The surface this binder covers on its target, a B12-binding domain-containing protein from the Terrabacteria group, is a largely hydrophobic helix face and a neighbouring patch with two phenylalanines, edged by charged side chains. All structures and binding outcomes here come from computational prediction, and none is measured.

The target sequence is: MTVIGAAIESDAHTVGIDAIFNAKGFAGHYGLERFPAFRTLNLGAQVSCEALLRRAAAEQAEAILVSQVVTQKNVHIHNLTKLIELAEAEDVRDRYLFIVGGPRISHAFAKELGYDAGFGPGSTASTVASYLAQELIARKGSVS

The starting design, a 69-residue minibinder, is: SEKRREEMIELLAVLFELAPENIREKNKKATKEEKKKRRELYEKLMKKVGLISDEEIQAMAKELMKLIQ

Structure prediction before any mutation:
Amino acid sequence: MTVIGAAIESDAHTVGIDAIFNAKGFAGHYGLERFPAFRTLNLGAQVSCEALLRRAAAEQAEAILVSQVVTQKNVHIHNLTKLIELAEAEDVRDRYLFIVGGPRISHAFAKELGYDAGFGPGSTASTVASYLAQELIARKGSVS
Amino acid sequence: SEKRREEMIELLAVLFELAPENIREKNKKATKEEKKKRRELYEKLMKKVGLISDEEIQAMAKELMKLIQ
């Protein structure tokens, strides 16, 4: 299963997304690259929403993980909203699990923006990996 | 399809790796009951390989998530 991650638009911070993806992990929690079930593509930082969706389609991704650290002038709300609205306009919103992480992110906030889940302070790579596995199992079990 | 079910089983393996068993530092709160439950789920999976239903896989995932949390 292919999972693509990026810090989108003007956000240049990679530490959070790297900690979730890196096989060695962080603080005793292995990243997604450790698990054979996941094919991981960490696109790094400053990835446009358009480029992210184009790459997700090309790679047949099942989940998109977005990092947003910068919140000055609510730029994270703008960037995160743009991604979801673009996915809806292209009729691909339901093709992917959309997950957002960052220091100002909560699950409730992510859901308000149209994401499937949000992970804030205290979340680990194990938290994200277990969520992905459970939700992908549920999604695959619902396909007739 | 068989491919879809194989993918679901691979994802279930992620949950098995994250569920505590004999892990001292991260899962020192795991009880004997939790360890027994994880072992029972694993044995059930291995016994039913190839015959396990979508519903059984989803039920196992829910049980493993309780052990992970």

The binder's first helix lays M8, L11, L12, V14, L15 and L18 across this surface, and its third helix adds A61, M65 and I68. Each mutant is made from the running best, initially the starting design, and compared with it. Residues belong to the binder unless assigned to the target.

What do R4W, E17Y and A61M do together?

Predicted affinity decreases sharply. R4 hydrogen-bonds to the backbone of target K140, E17 rests on target F35, and A61 meets target I137. The mutant has no reliable placement, so a lost hydrogen bond and crowding are only possible causes.

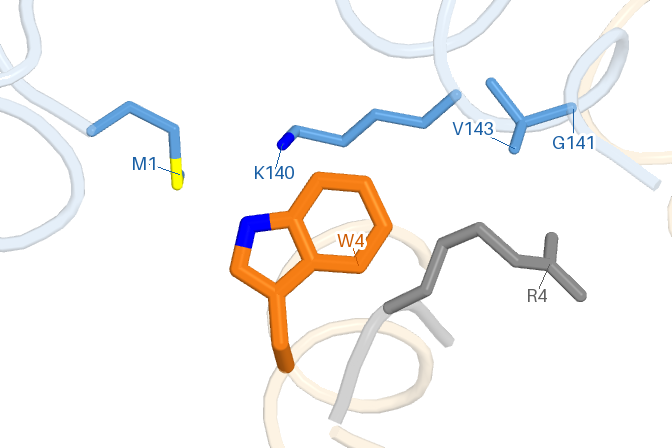
R4W is overlaid on the earlier pose near target K140 and G141, with the old side chain gray, the new one orange and target residues blue. These views use one predicted model apiece and draw its polar contacts as dashes; the text counts only contacts that most of the models share.

How does a mutant with L18F and D54T fare?

It scores far below the running best. L18 sits among target F35, S126, A129 and S130, while D54 only grazes target G141. The new contacts are uncertain, but a rigid ring may not fit where leucine does.

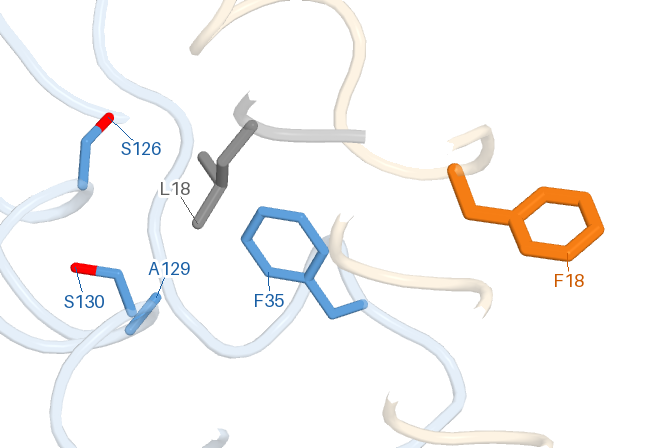
L18F is overlaid on the earlier pose among target F35, S126, A129 and S130.

What follows from D54W, K62Y and M65T in the third helix?

Binding is predicted to be much weaker. D54 and K62 hardly reach the target, whereas M65 lies against target S130 and Q134. Threonine may lack methionine's reach, though no dependable complex emerges to check this.

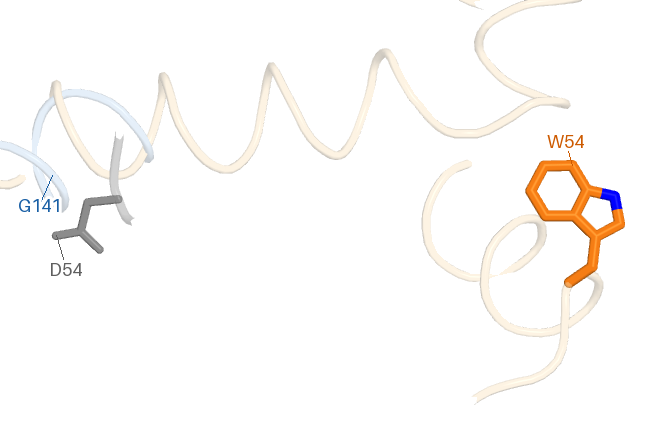
D54W is overlaid on the earlier pose beside target G141.

What about L12G, E17S and A61G?

This mutant is far inferior by the score, with no clear docking position. L12 and A61 both touch target I137, and E17 touches target F35. The glycines plausibly strip away hydrophobic cover and loosen both helices.

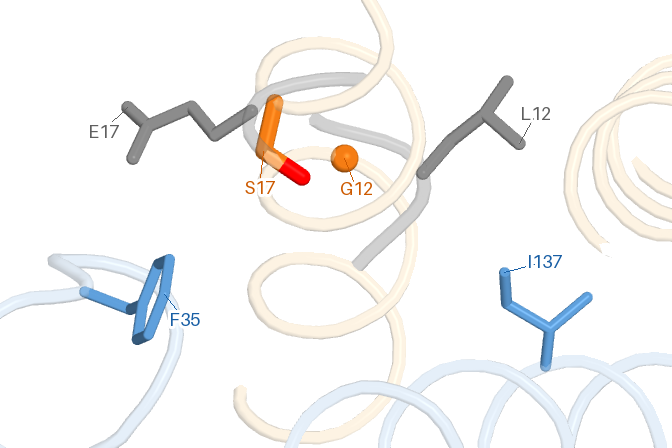
L12G and E17S are overlaid on the earlier pose with target F35 and I137.

How do R4Y, E7V and M65K affect the design?

Predicted affinity is much lower, and the placement is unresolved. R4 and E7 both hold target K140, E7 through a salt bridge that valine cannot form. That loss may matter, as may replacing M65 with a charged side chain beside target S130 and Q134.

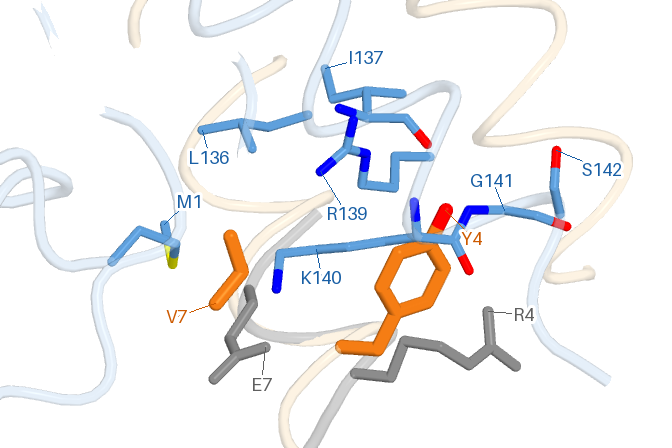
R4Y and E7V are overlaid on the earlier pose near target M1 and K140.

What happens with L11M, K26E and M65A?

The mutant scores far lower and cannot be placed with confidence. L11 nestles among target M1, F38, A133, L136, I137 and K140, while K26 meets target H29. Flexible methionine may fill the central site less well, and alanine probably falls short of M65's partners, target S130 and Q134.

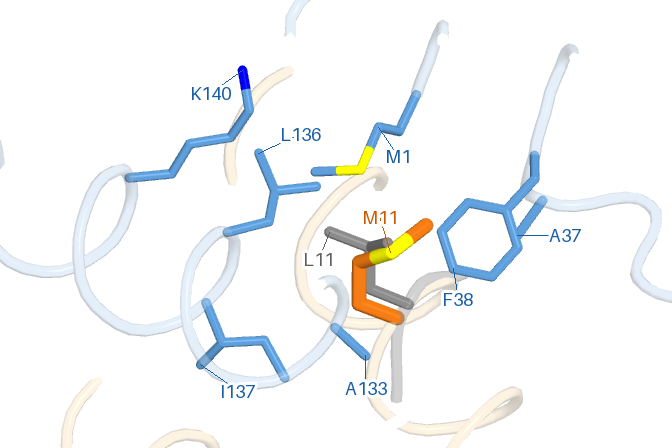
L11M is shown among target M1, F38, A133, L136 and I137.

What comes of shortening side chains with E10D, L12V and L15V?

Predicted affinity decreases greatly, leaving no trustworthy pose. E10 is peripheral, but L12 reaches target I137 and L15 reaches target S130 and A133. Valine is shorter and less suited to helices, which suggests that hydrophobicity alone is insufficient.

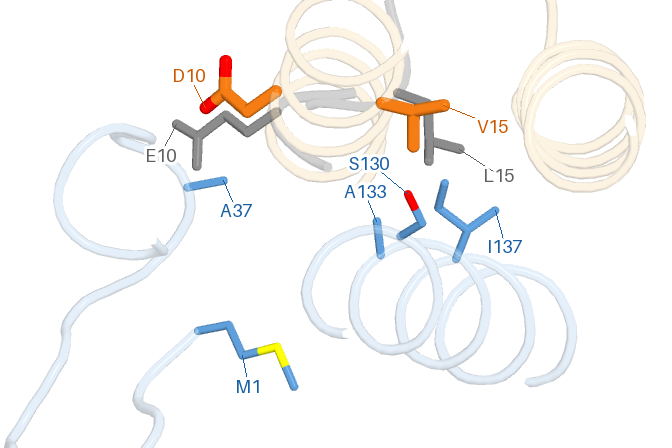
L15V and E10D are shown with target M1, A37, S130 and A133.

Where do M8L and E17D leave the design?

They leave it far inferior by the score. M8 spans target I137, K140 and G141, and E17 leans on target F35. Both substitutions keep their chemical class, so shape or reach may be responsible, although the new contacts are unknown.

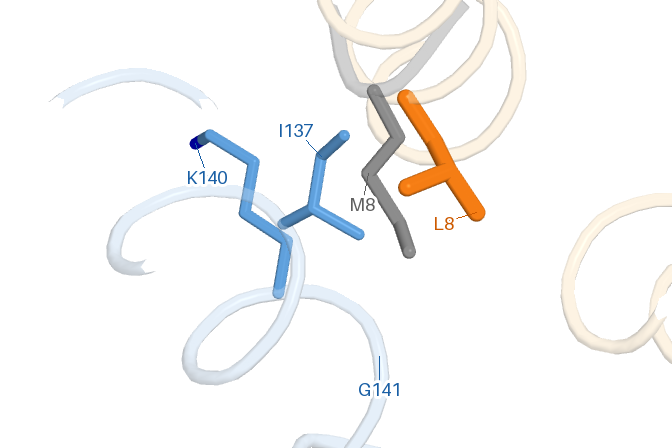
M8L is shown beside target I137, K140 and G141.

How does L11A combine with L12W?

The mutant is predicted to bind much more weakly and finds no settled position. Alanine probably leaves a hollow where L11 meets target F38 and L136, while tryptophan may be too large for L12's place on target I137.

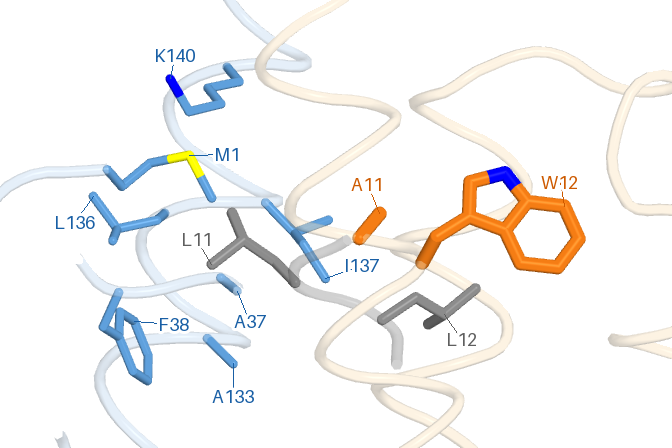
L11A and L12W are overlaid on the earlier pose near target F38, L136 and I137.

And L15G with L18F?

The pair scores far below the running best, without a credible pose. Glycine removes the side chain covering target S130 and A133. Phenylalanine may again fit poorly beside target F35, but neither mutant carrying it tests it alone.

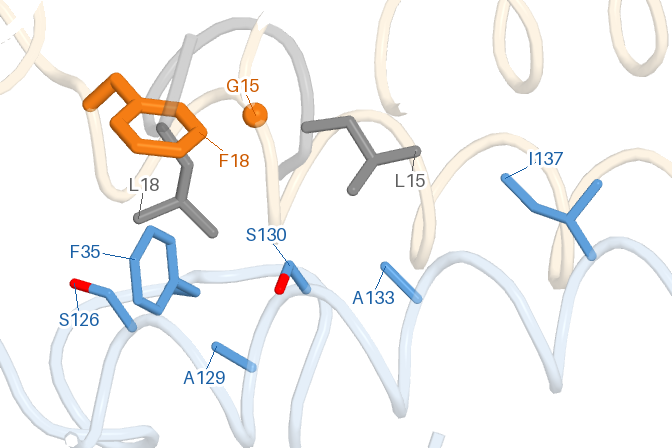
L18F and L15G are overlaid on the earlier pose near target F35, S130 and A133.

What is the effect of L12D and L18N?

Predicted affinity is far lower. These leucines cover target I137 and F35 respectively. The mutant's arrangement is uncertain, but burying charged or polar groups against such nonpolar side chains is likely to be costly.

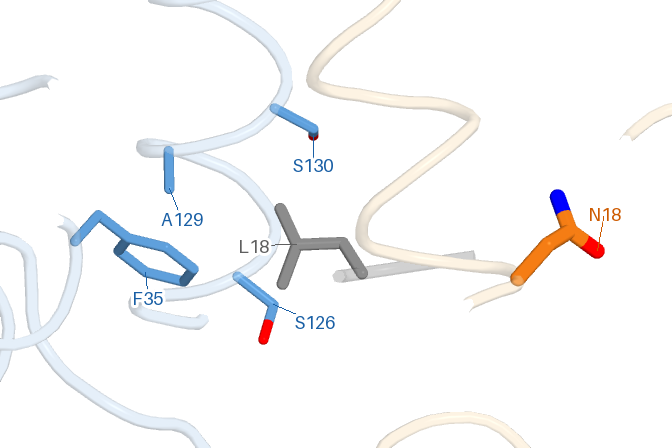
L18N is overlaid on the earlier pose among target F35, S126, A129 and S130.

How do K26D, Q58D and M65F compare?

The mutant is inferior by the score. K26 contacts target H29, Q58 skims the region around target A138, and M65 contacts target S130 and Q134. Without a reliable new pose, the contacts cannot say whether the acids or the ring are responsible.

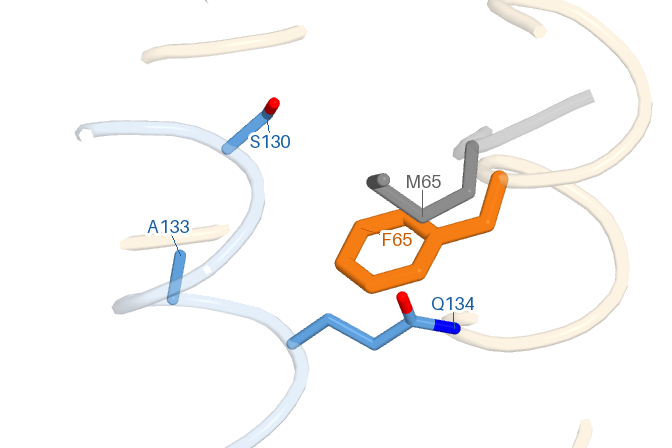
M65F is overlaid on the earlier pose beside target S130, A133 and Q134.

What happens with E17Q and K35R?

Predicted affinity increases, and this mutant becomes the running best. Q17 keeps the contact with target F35, while position 35 of the binder has no steady target contact before or after. Elsewhere, E21 gains a salt bridge with target R34, Q58 settles against target A138, and I68 leaves target S130. A neutral amide of glutamate's length may suit the aromatic neighbour better, though neither substitution is tested alone.

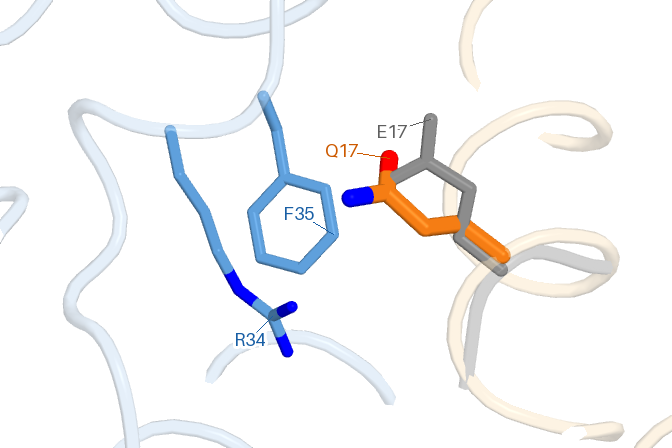
E17Q is shown beside target R34 and F35.

What do P20A, Q58I and A61V do?

The mutant is predicted to bind more tightly, and all three are carried forward. V61 touches target Q134 as well as I137, I58 makes less contact with target A138 than Q58 does, and position 20 stays off the interface. L15 shifts from target S130 to Q134, while M8 loses target I137 and M65 loses target S130. These mixed changes single out no cause.

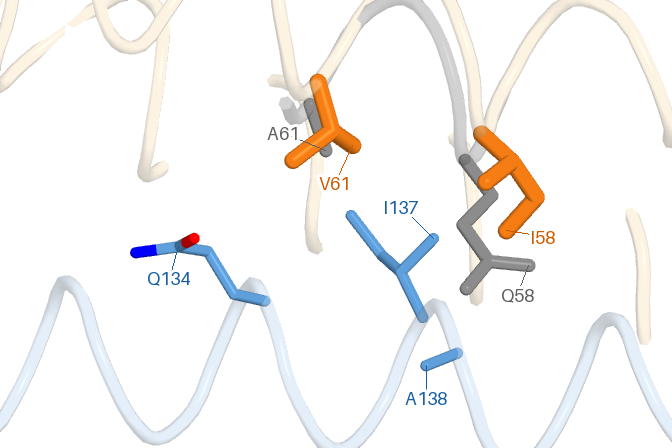
A61V and Q58I are shown with target Q134, I137 and A138.

How does a mutant with M8N, V14I and I58F fare?

It scores below the running best. I14 adds target A37 to its contacts, and F58 lies more fully against target I137 and A138. However, N8 gives up methionine's hold on target K140 and G141 and merely brushes target I137, a loss that may outweigh the added packing.

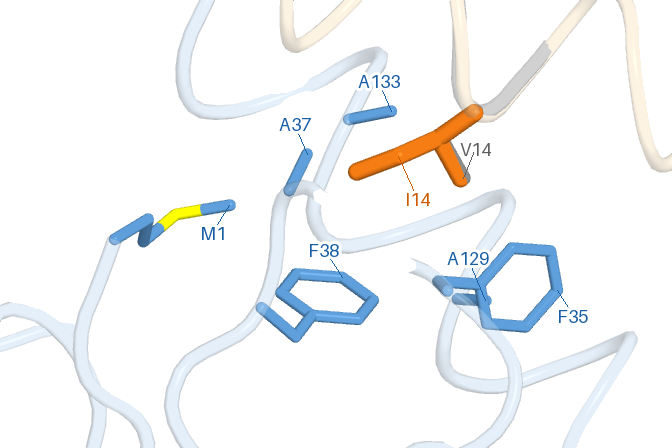
V14I is shown among target F35, A37, F38 and A133.

What about Q17W, L18Y and V61Y?

Predicted affinity decreases steeply, with no convincing placement. Q17 and L18 both lie on target F35, and V61 meets target Q134 and I137. Three large aromatic side chains may overfill these already occupied spaces.

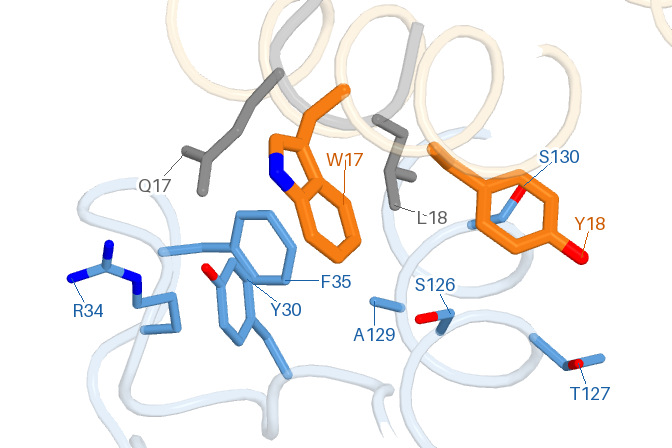
L18Y and Q17W are shown near target R34, F35, S126 and S130.

What follows from R5K, K48E and L51N?

This mutant is superior by the score and becomes the running best. The positions lie in the first helix, the second helix and a loop, and none steadily touches the target before or after. The contacts do not explain the gain.

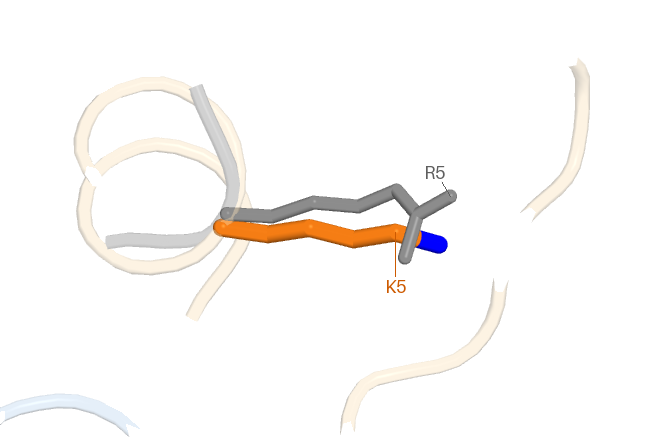
R5K is shown with no target residue close enough to draw.

How do E25S, N27P and Y42K affect the design?

Predicted affinity is about the same, so they are not kept. Neither the old nor the new side chains steadily engage the target. Elsewhere, L11 gains target F38, L15 trades target Q134 for S130, and M65 gains target S130, with no evident benefit.

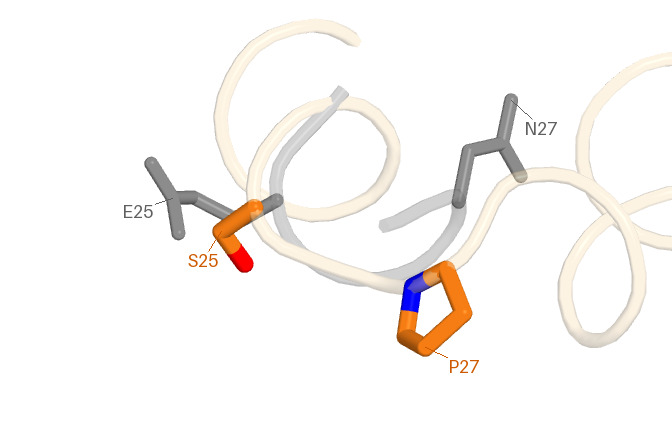
E25S and N27P are shown with no target residue close enough to draw.

What if E25S and N27P come with V61A instead?

The mutant scores roughly level with the running best, which stays. A61 retains target I137 but loses target Q134. L11 and L15 shift as in the previous mutant, and D54 gains target G141. Valine's extra contact therefore seems dispensable in this setting.

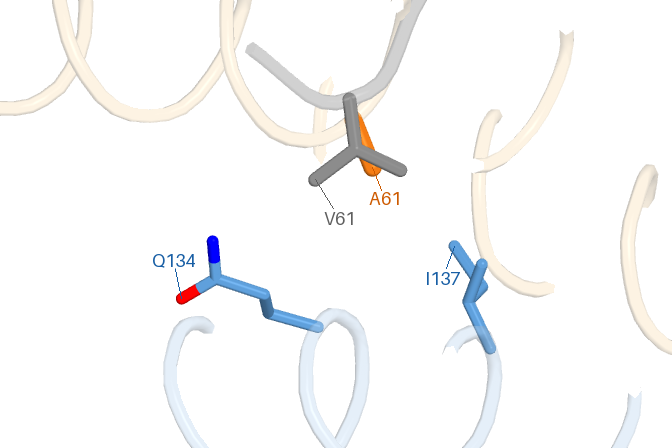
V61A is shown beside target Q134 and I137.

Which design is best overall?

It carries R5K, E17Q, P20A, K35R, K48E, L51N, Q58I and A61V, scores far above the starting design, and has a confidently modelled interface.

Its sequence is: SEKRKEEMIELLAVLFQLAAENIREKNKKATKEERKKRRELYEKLMKEVGNISDEEIIAMVKELMKLIQ

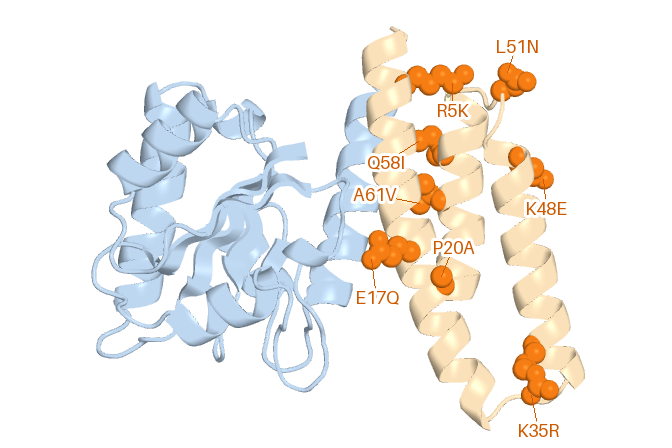
The final complex has the target in pale blue and the binder in pale orange, with side chains that differ from the start as orange spheres.

What does this target want from a binder?

The predictions favor a helical face of medium-sized hydrophobic side chains: L11 and L12 around target I137, V14 and L18 against target F35, L15 over target A133, and M8 beside target K140 and G141. On the third helix, they favor a small residue at 61, valine or alanine, and methionine at 65 against target Q134.

Polar contacts secure both ends in the modelled complex. R4 hydrogen-bonds to the backbone of target K140 while E7 pairs with its charge, and Q17 and E21 do the same for target R34.

The predictions argue against shrinking the interface leucines or making them polar, putting glycine in the contact helices, and placing aromatic rings at positions 4, 17, 18 or 61. Because every mutant combines substitutions, these are patterns across mutants rather than separately established effects.